A binder for this site on a Penicillium peptidylprolyl isomerase has to solve a problem of mixed chemistry. The target's pocket is lined with aromatic and aliphatic side chains (Y27, F46, V66, I67, W70, Y93, F109), yet it also presents backbone groups that need hydrogen-bond partners and is bordered by polar D47, R54 and Q65. The starting design, a 66-residue minibinder, lays a loop across this pocket, with helices on either side.

All structures and all gains or losses in binding described here are computed, and none has been checked by measurement.

Target sequence: MGVERKIITRGNGSDSPAAGDKVSIHYTGWLYDAKKSNKGFQGKQFDSSRSPGRGALNVQIGVGQVIKGWDEGVMQMTLGEKSTLTISPDYGYGDKAAGKIPAGSTLIFEVELLKINNKSA

Starting binder: QNIFLEYLNPEILERLETAEEVVQYVMKVGFVEVISPRYLLRRLRYYRGQGFSKREAVERIAEEFQ

Mutations are always in the binder. Each mutant is built on and compared with the template, the best design up to that point.

## Mutant 1

What does M27F/G30Q do to the second helix and the following loop?

Result: The mutant is a poorer predicted binder. In the template, M27 rests against target Y93, while G30 has no lasting contact. The mutant cannot be placed reliably on the target, so contacts offer no explanation.

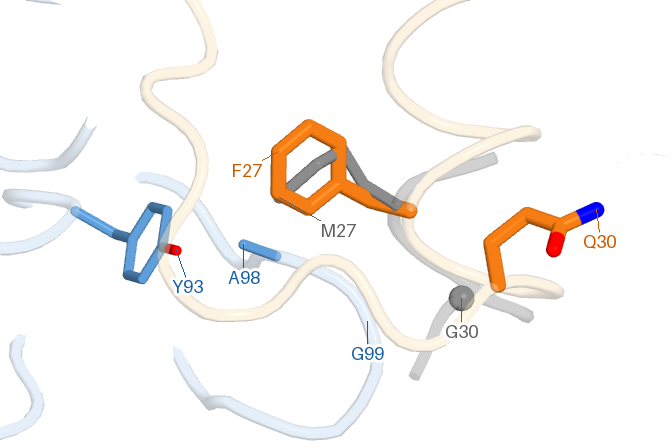
M27F/G30Q near target Y93, A98 and G99, with old side chains gray, new ones orange and target residues blue. Throughout, dashed lines are the polar contacts of just the one model drawn; the text counts only contacts that most of the models share.

## Mutant 2

How does M27F/F65K/Q66R fare, with two basic residues at the C-terminus?

Result: It is a much poorer predicted binder, again without a reliable placement. The mutations remove the F65 ring that lay against target V59 and Q65, a plausible cost, although their effects cannot be separated.

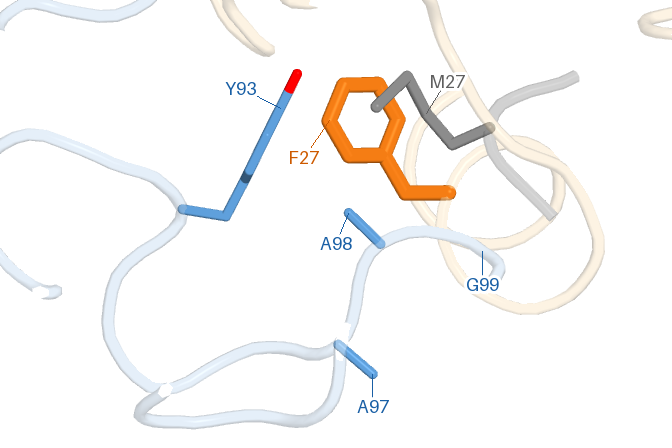
M27F beside target Y93, A97, A98 and G99.

## Mutant 3

What follows from F31R/S36A/P37N, at both ends of the binding loop?

Result: A much poorer predicted binder emerges. The template's F31 and S36 make backbone hydrogen bonds to target R54 and Q65 respectively, and P37 leans on target Y93. The mutant's position is too uncertain to say which of these survive.

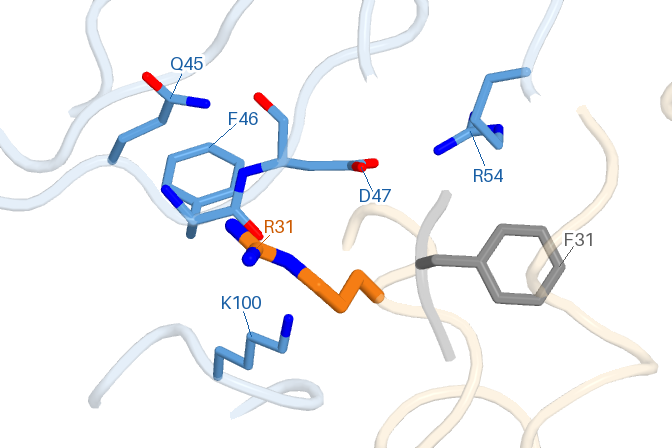
F31R, overlaid on the template's pose, with target F46, D47 and R54.

## Mutant 4

How does the loop respond to V32P/E33L?

Result: This is a far better predicted binder and becomes the template. P32 keeps valine's contact with target L57 and may stiffen the loop. L33 lies against target F46, K100 and I101, removing a carboxylate from a largely oily spot beside acidic target D47. Binder V34 now also nestles against target V66 and I67, although backbone bonds to target D47 and R54 are lost. Either mutation, or both, could explain the gain.

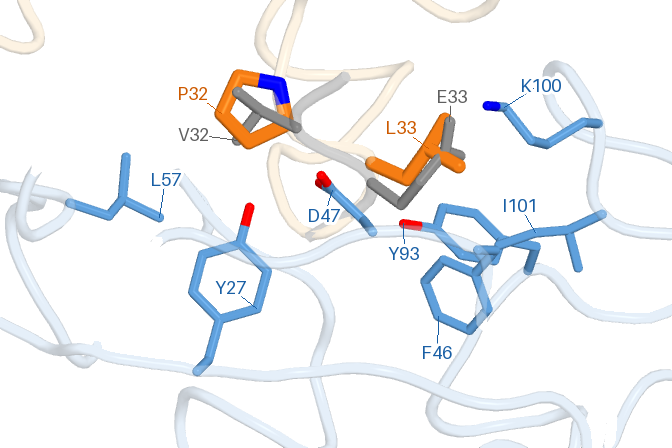
V32P/E33L among target F46, D47, L57, Y93 and I101.

## Mutant 5

What happens with L33A/Y39M, in the loop and third helix?

Result: The pair gives a much poorer predicted binder. Alanine still meets target F46 but falls short of K100 and I101. M39 stays against target Q65 without tyrosine's hydrogen bond, and binder V34 loses its packing with target V66 and I67.

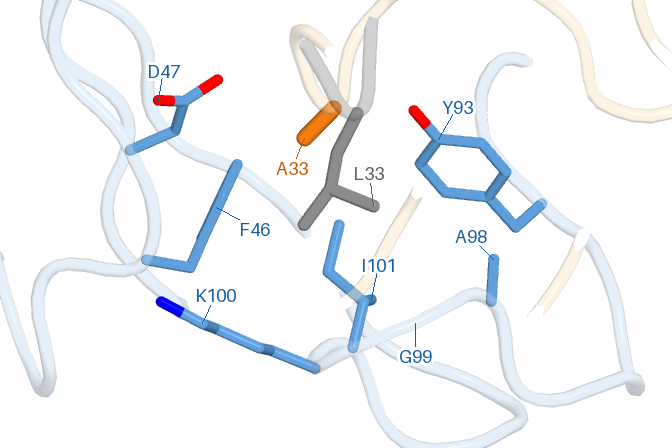
L33A with target F46, D47, K100 and I101.

## Mutant 6

And L33I/F65A, which reshapes one side chain and shortens another?

Result: The mutant is a poorer predicted binder. I33 trades target K100 and I101 for D47 and Y93, and binder V34 again packs less fully. A65 only grazes target V59 and Q65, which the ring used to cover.

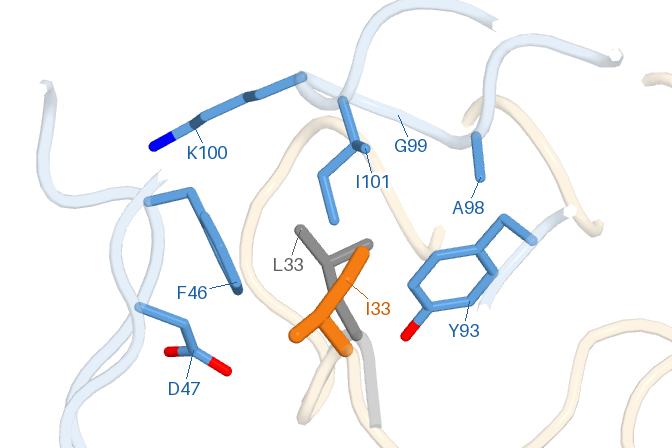
L33I with target F46, D47, Y93 and I101.

## Mutant 7

What does K28L/L33I/E64L do, replacing two charges along the way?

Result: It is a comparable predicted binder, and the template stays. L28 meets target G99 as lysine did, L64 brushes target N58, and I33 retains target F46 and I101. Binder V34 loses some contacts, so isoleucine is either tolerable here or offset by the other mutations.

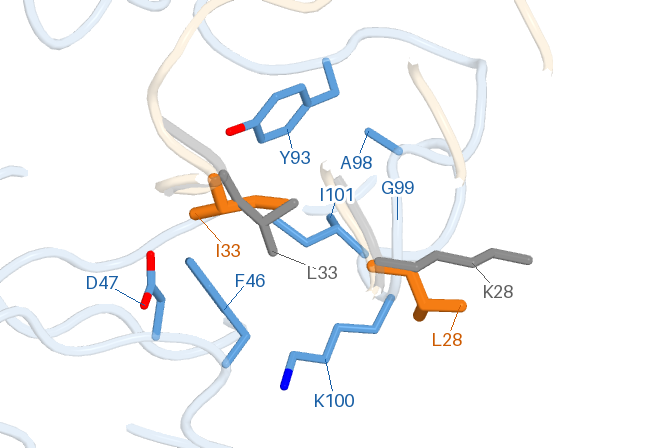
K28L/L33I near target F46, G99 and I101.

## Mutant 8

How does F4L/Y39R/Q66R compare?

Result: A much poorer predicted binder results. R39 lies along target Q65 but lacks tyrosine's hydrogen bond. L4 loses a faint contact with target L57, and R66 remains marginal. Binder I3 also stops packing against target R54, so the cost may be spread out.

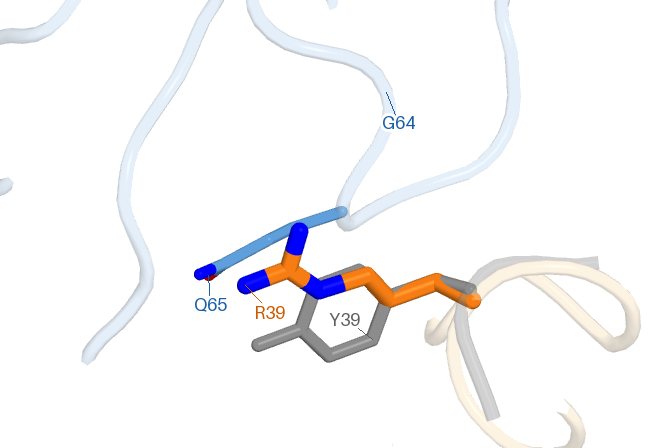
Y39R beside target G64 and Q65.

## Mutant 9

What comes of F4V/L33M/I35R, with longer side chains in the loop?

Result: This is a much poorer predicted binder. M33 keeps target F46 and I101, and R35 reaches target V59 and bonds to the backbone of target N58. However, V4 makes no lasting contact, binder I3 leaves target R54, and binder V34 exchanges packing with target V66 and I67 for Y27. New contacts need not repay lost ones.

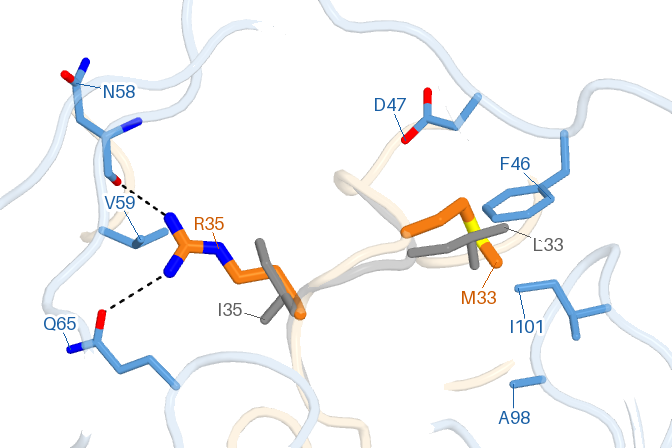
L33M/I35R with target F46, N58, V59 and I101.

## Mutant 10

What if three aromatic residues change together, in F4H/Y39L/F65M?

Result: The mutant is a far poorer predicted binder. L39 cannot hydrogen-bond to target Q65, M65 gives up the packing on target V59, and H4 only skims target G53 and R54. New hydrogen bonds from binder N2 to target R54, G55 and A56 apparently do not compensate.

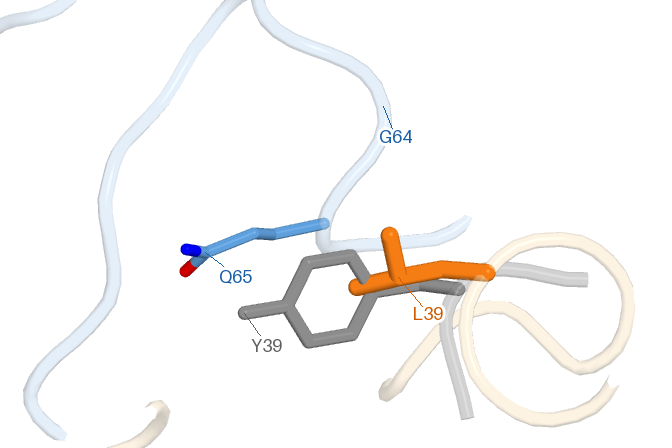
Y39L beside target G64 and Q65.

## Mutant 11

What is the effect of I3P/M27F/V34A?

Result: It is a better predicted binder and takes over as the template. F27 spans target Y93 and A98, where methionine in the outgoing template reached only A98. A34 gives up packing with target V66 and I67 but keeps W70 and the backbone bonds to I67 and Y93. P3, joined by F4, rests on target R54. No single mutation can be credited, and M27F also appeared in the poorer mutants 1 and 2, so context seems to matter.

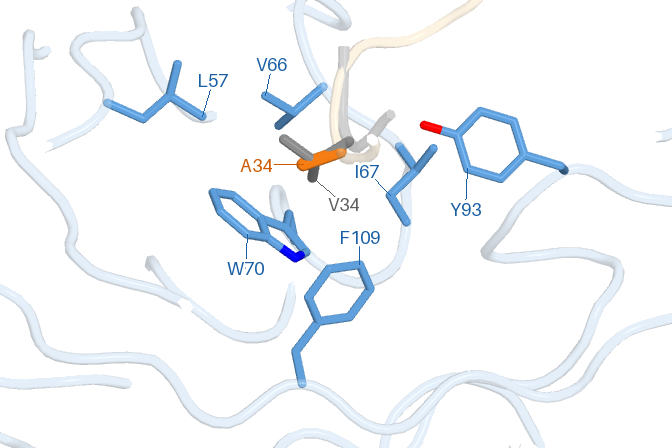
V34A among target V66, I67, W70 and Y93.

## Mutant 12

Where does P3T/F27I lead?

Result: It yields a much poorer predicted binder. I27 no longer reaches target Y93 and hardly meets A98, while T3 and F4 both lose their packing against target R54. A branched side chain at 27 may lack the ring's reach.

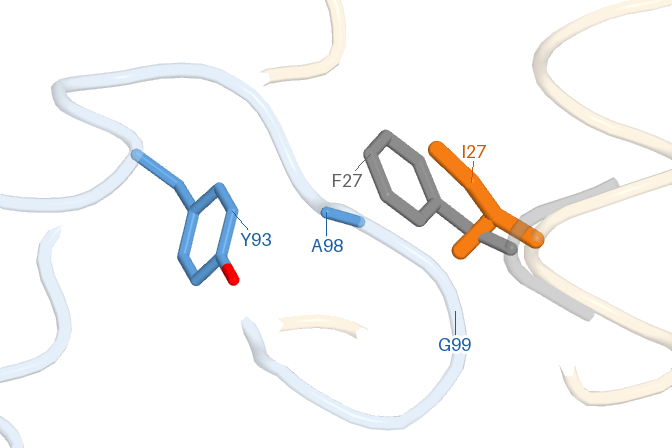
F27I near target Y93, A98 and G99.

## Mutant 13

How does L33I/E64D/F65L behave on this template?

Result: The mutant is a much poorer predicted binder. I33 adds contacts with target Y93 and F109, but binder F27, A34 and I35 each lose an interaction with that tyrosine. L65 loses the backbone pairing with target N58 and the packing on target V59, and D64 has no lasting partner.

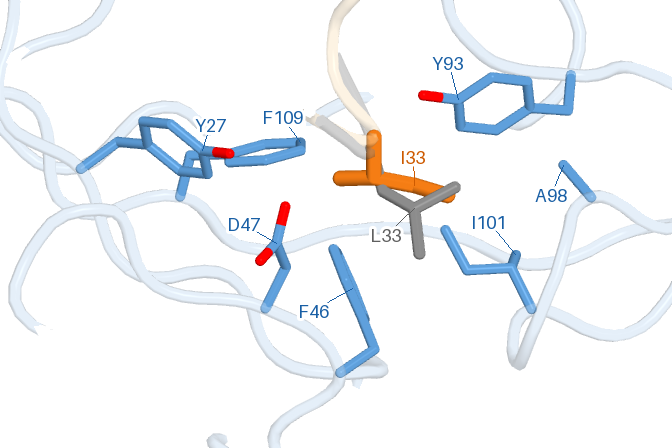
L33I with target F46, Y93, I101 and F109.

## Mutant 14

What about L33I/F65M, leaving E64 in place?

Result: This too is a much poorer predicted binder. The same rearrangement appears around target Y93. M65 preserves the backbone pairing with target N58 but not the packing on target V59 and Q65, suggesting that the pairing alone is insufficient.

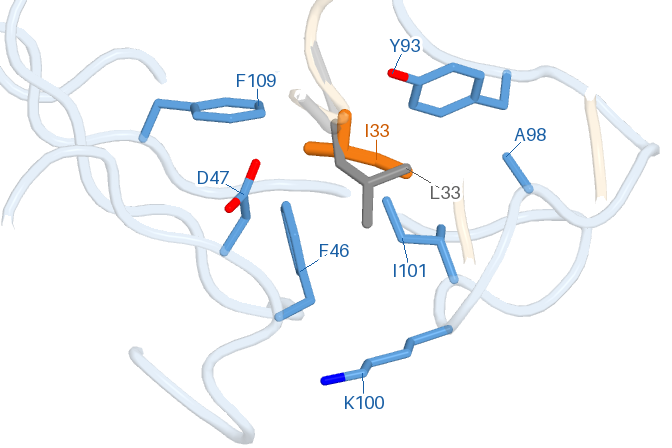
L33I beside target F46, D47, Y93 and F109.

## Mutant 15

What does F4Y/E64Y/F65L do at the two ends of the chain?

Result: It makes a far poorer predicted binder. Y64 gains contacts with target K22, Q60 and Q65, including a hydrogen bond to Q60, but L65 loses the grip phenylalanine had. Y4 moves from target R54 to L57, and binder F27 leaves target Y93.

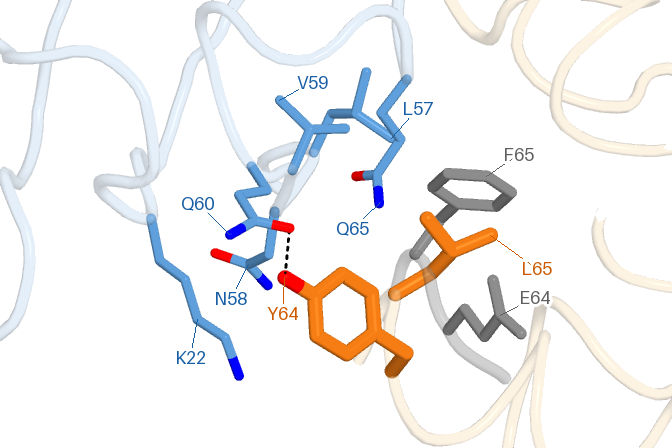
E64Y/F65L with target K22, N58, V59, Q60 and Q65.

## Mutant 16

How does F31L/L33V/F65H fare?

Result: The outcome is a much poorer predicted binder. L31 is as peripheral as F31 was. The shorter V33 keeps target F46 and I101 but loses A98. H65 holds target N58 and V59, yet no longer lies against Q65.

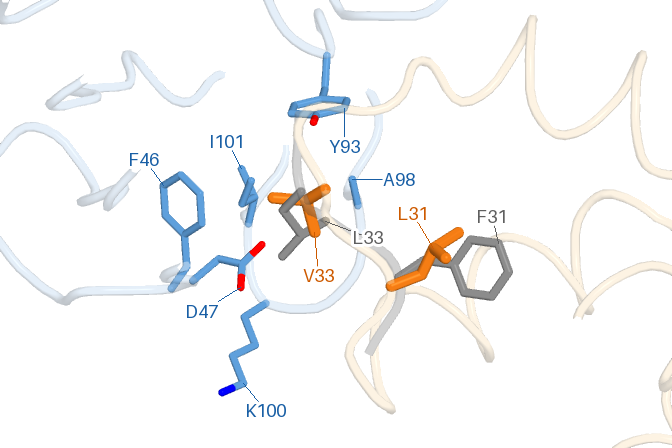
F31L/L33V near target F46, D47, A98 and I101.

## Mutant 17

What happens when P32N/I35S makes the loop more polar?

Result: The mutant is a poorer predicted binder. N32 gives up proline's contact with target L57 and is probably more flexible. S35 keeps the backbone bond to target Y93, but binder Y39 loses its hydrogen bond to target Q65.

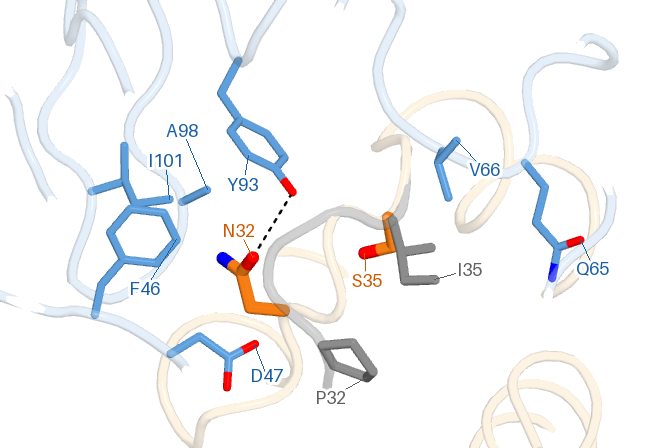
P32N/I35S with target F46, D47, Q65 and Y93.

## Mutant 18

What does A34E/S36V do in the middle of the site?

Result: It is a much poorer predicted binder. E34 hydrogen-bonds to target Y27 but brings a negative charge into the aromatic pocket, close to target D47. Repulsion and the cost of shedding water probably outweigh that bond. V36 keeps the backbone pairing with target Q65.

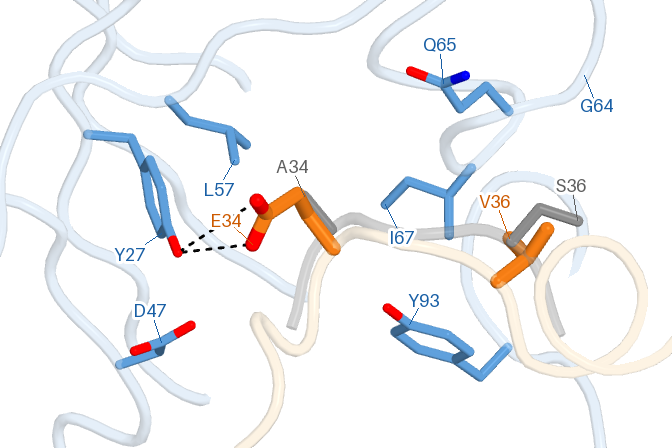
A34E/S36V with target Y27, D47, Q65 and I67.

## Mutant 19

What follows when F27Y/F31Y/F65H makes three rings more polar?

Result: A much poorer predicted binder is the outcome. Binder Y27 keeps target A98 but loses Y93, and Y31 stays at the margin. H65 again hydrogen-bonds to target N58 while losing contact with Q65, and binder A34 drops its bond to target Y93.

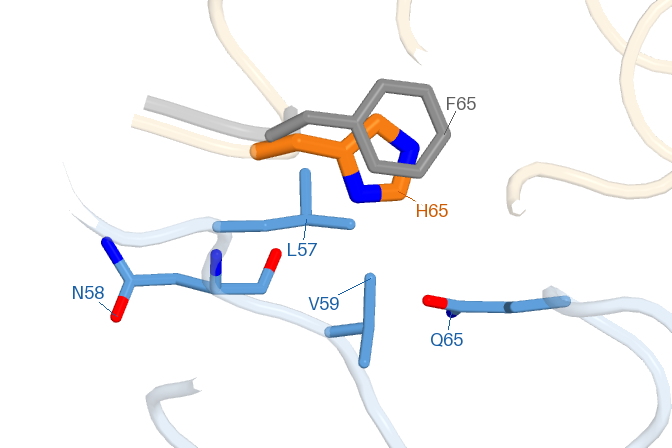
F65H with target L57, N58, V59 and Q65.

## The overall best design

Mutant 11 is the best design, carrying I3P/M27F/V32P/E33L/V34A. It is a far better predicted binder than the start, and its interface is modelled with confidence.

Final binder: QNPFLEYLNPEILERLETAEEVVQYVFKVGFPLAISPRYLLRRLRYYRGQGFSKREAVERIAEEFQ

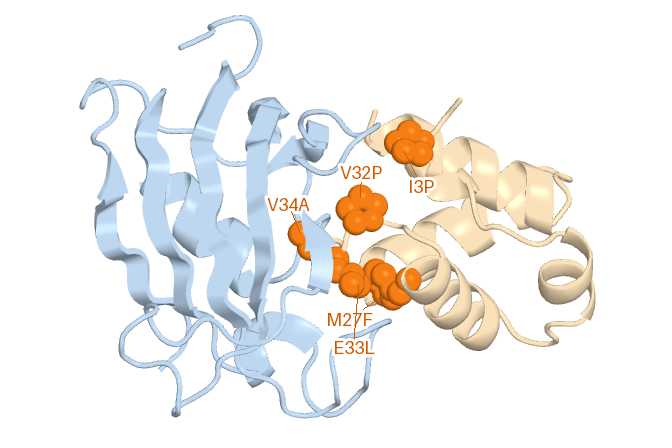
The final complex, with the target pale blue, the binder pale orange and the side chains that differ from the start as orange spheres.

## What this target wants

The predictions favor a nonpolar loop at binder positions 32 to 35, with its backbone and that of S36 hydrogen-bonded to target D47, Q65, I67 and Y93. The favored side chains are proline at 32 against target L57, leucine at 33 against target F46 and I101, and a small nonpolar residue at 34 facing target W70.

Around the loop, they favor phenylalanine at 27 over target Y93 and A98, tyrosine at 39 bonding to target Q65, and phenylalanine at 65 covering target V59 and Q65. Every mutant that replaces Y39 or F65 is a poorer predicted binder. Binder P3 and F4 add packing against target R54.

Avoid acidic side chains near target D47, charged or polar replacements in the loop's core, and new peripheral contacts that cost central ones. Because the mutations always came in groups, each of these preferences remains an inference.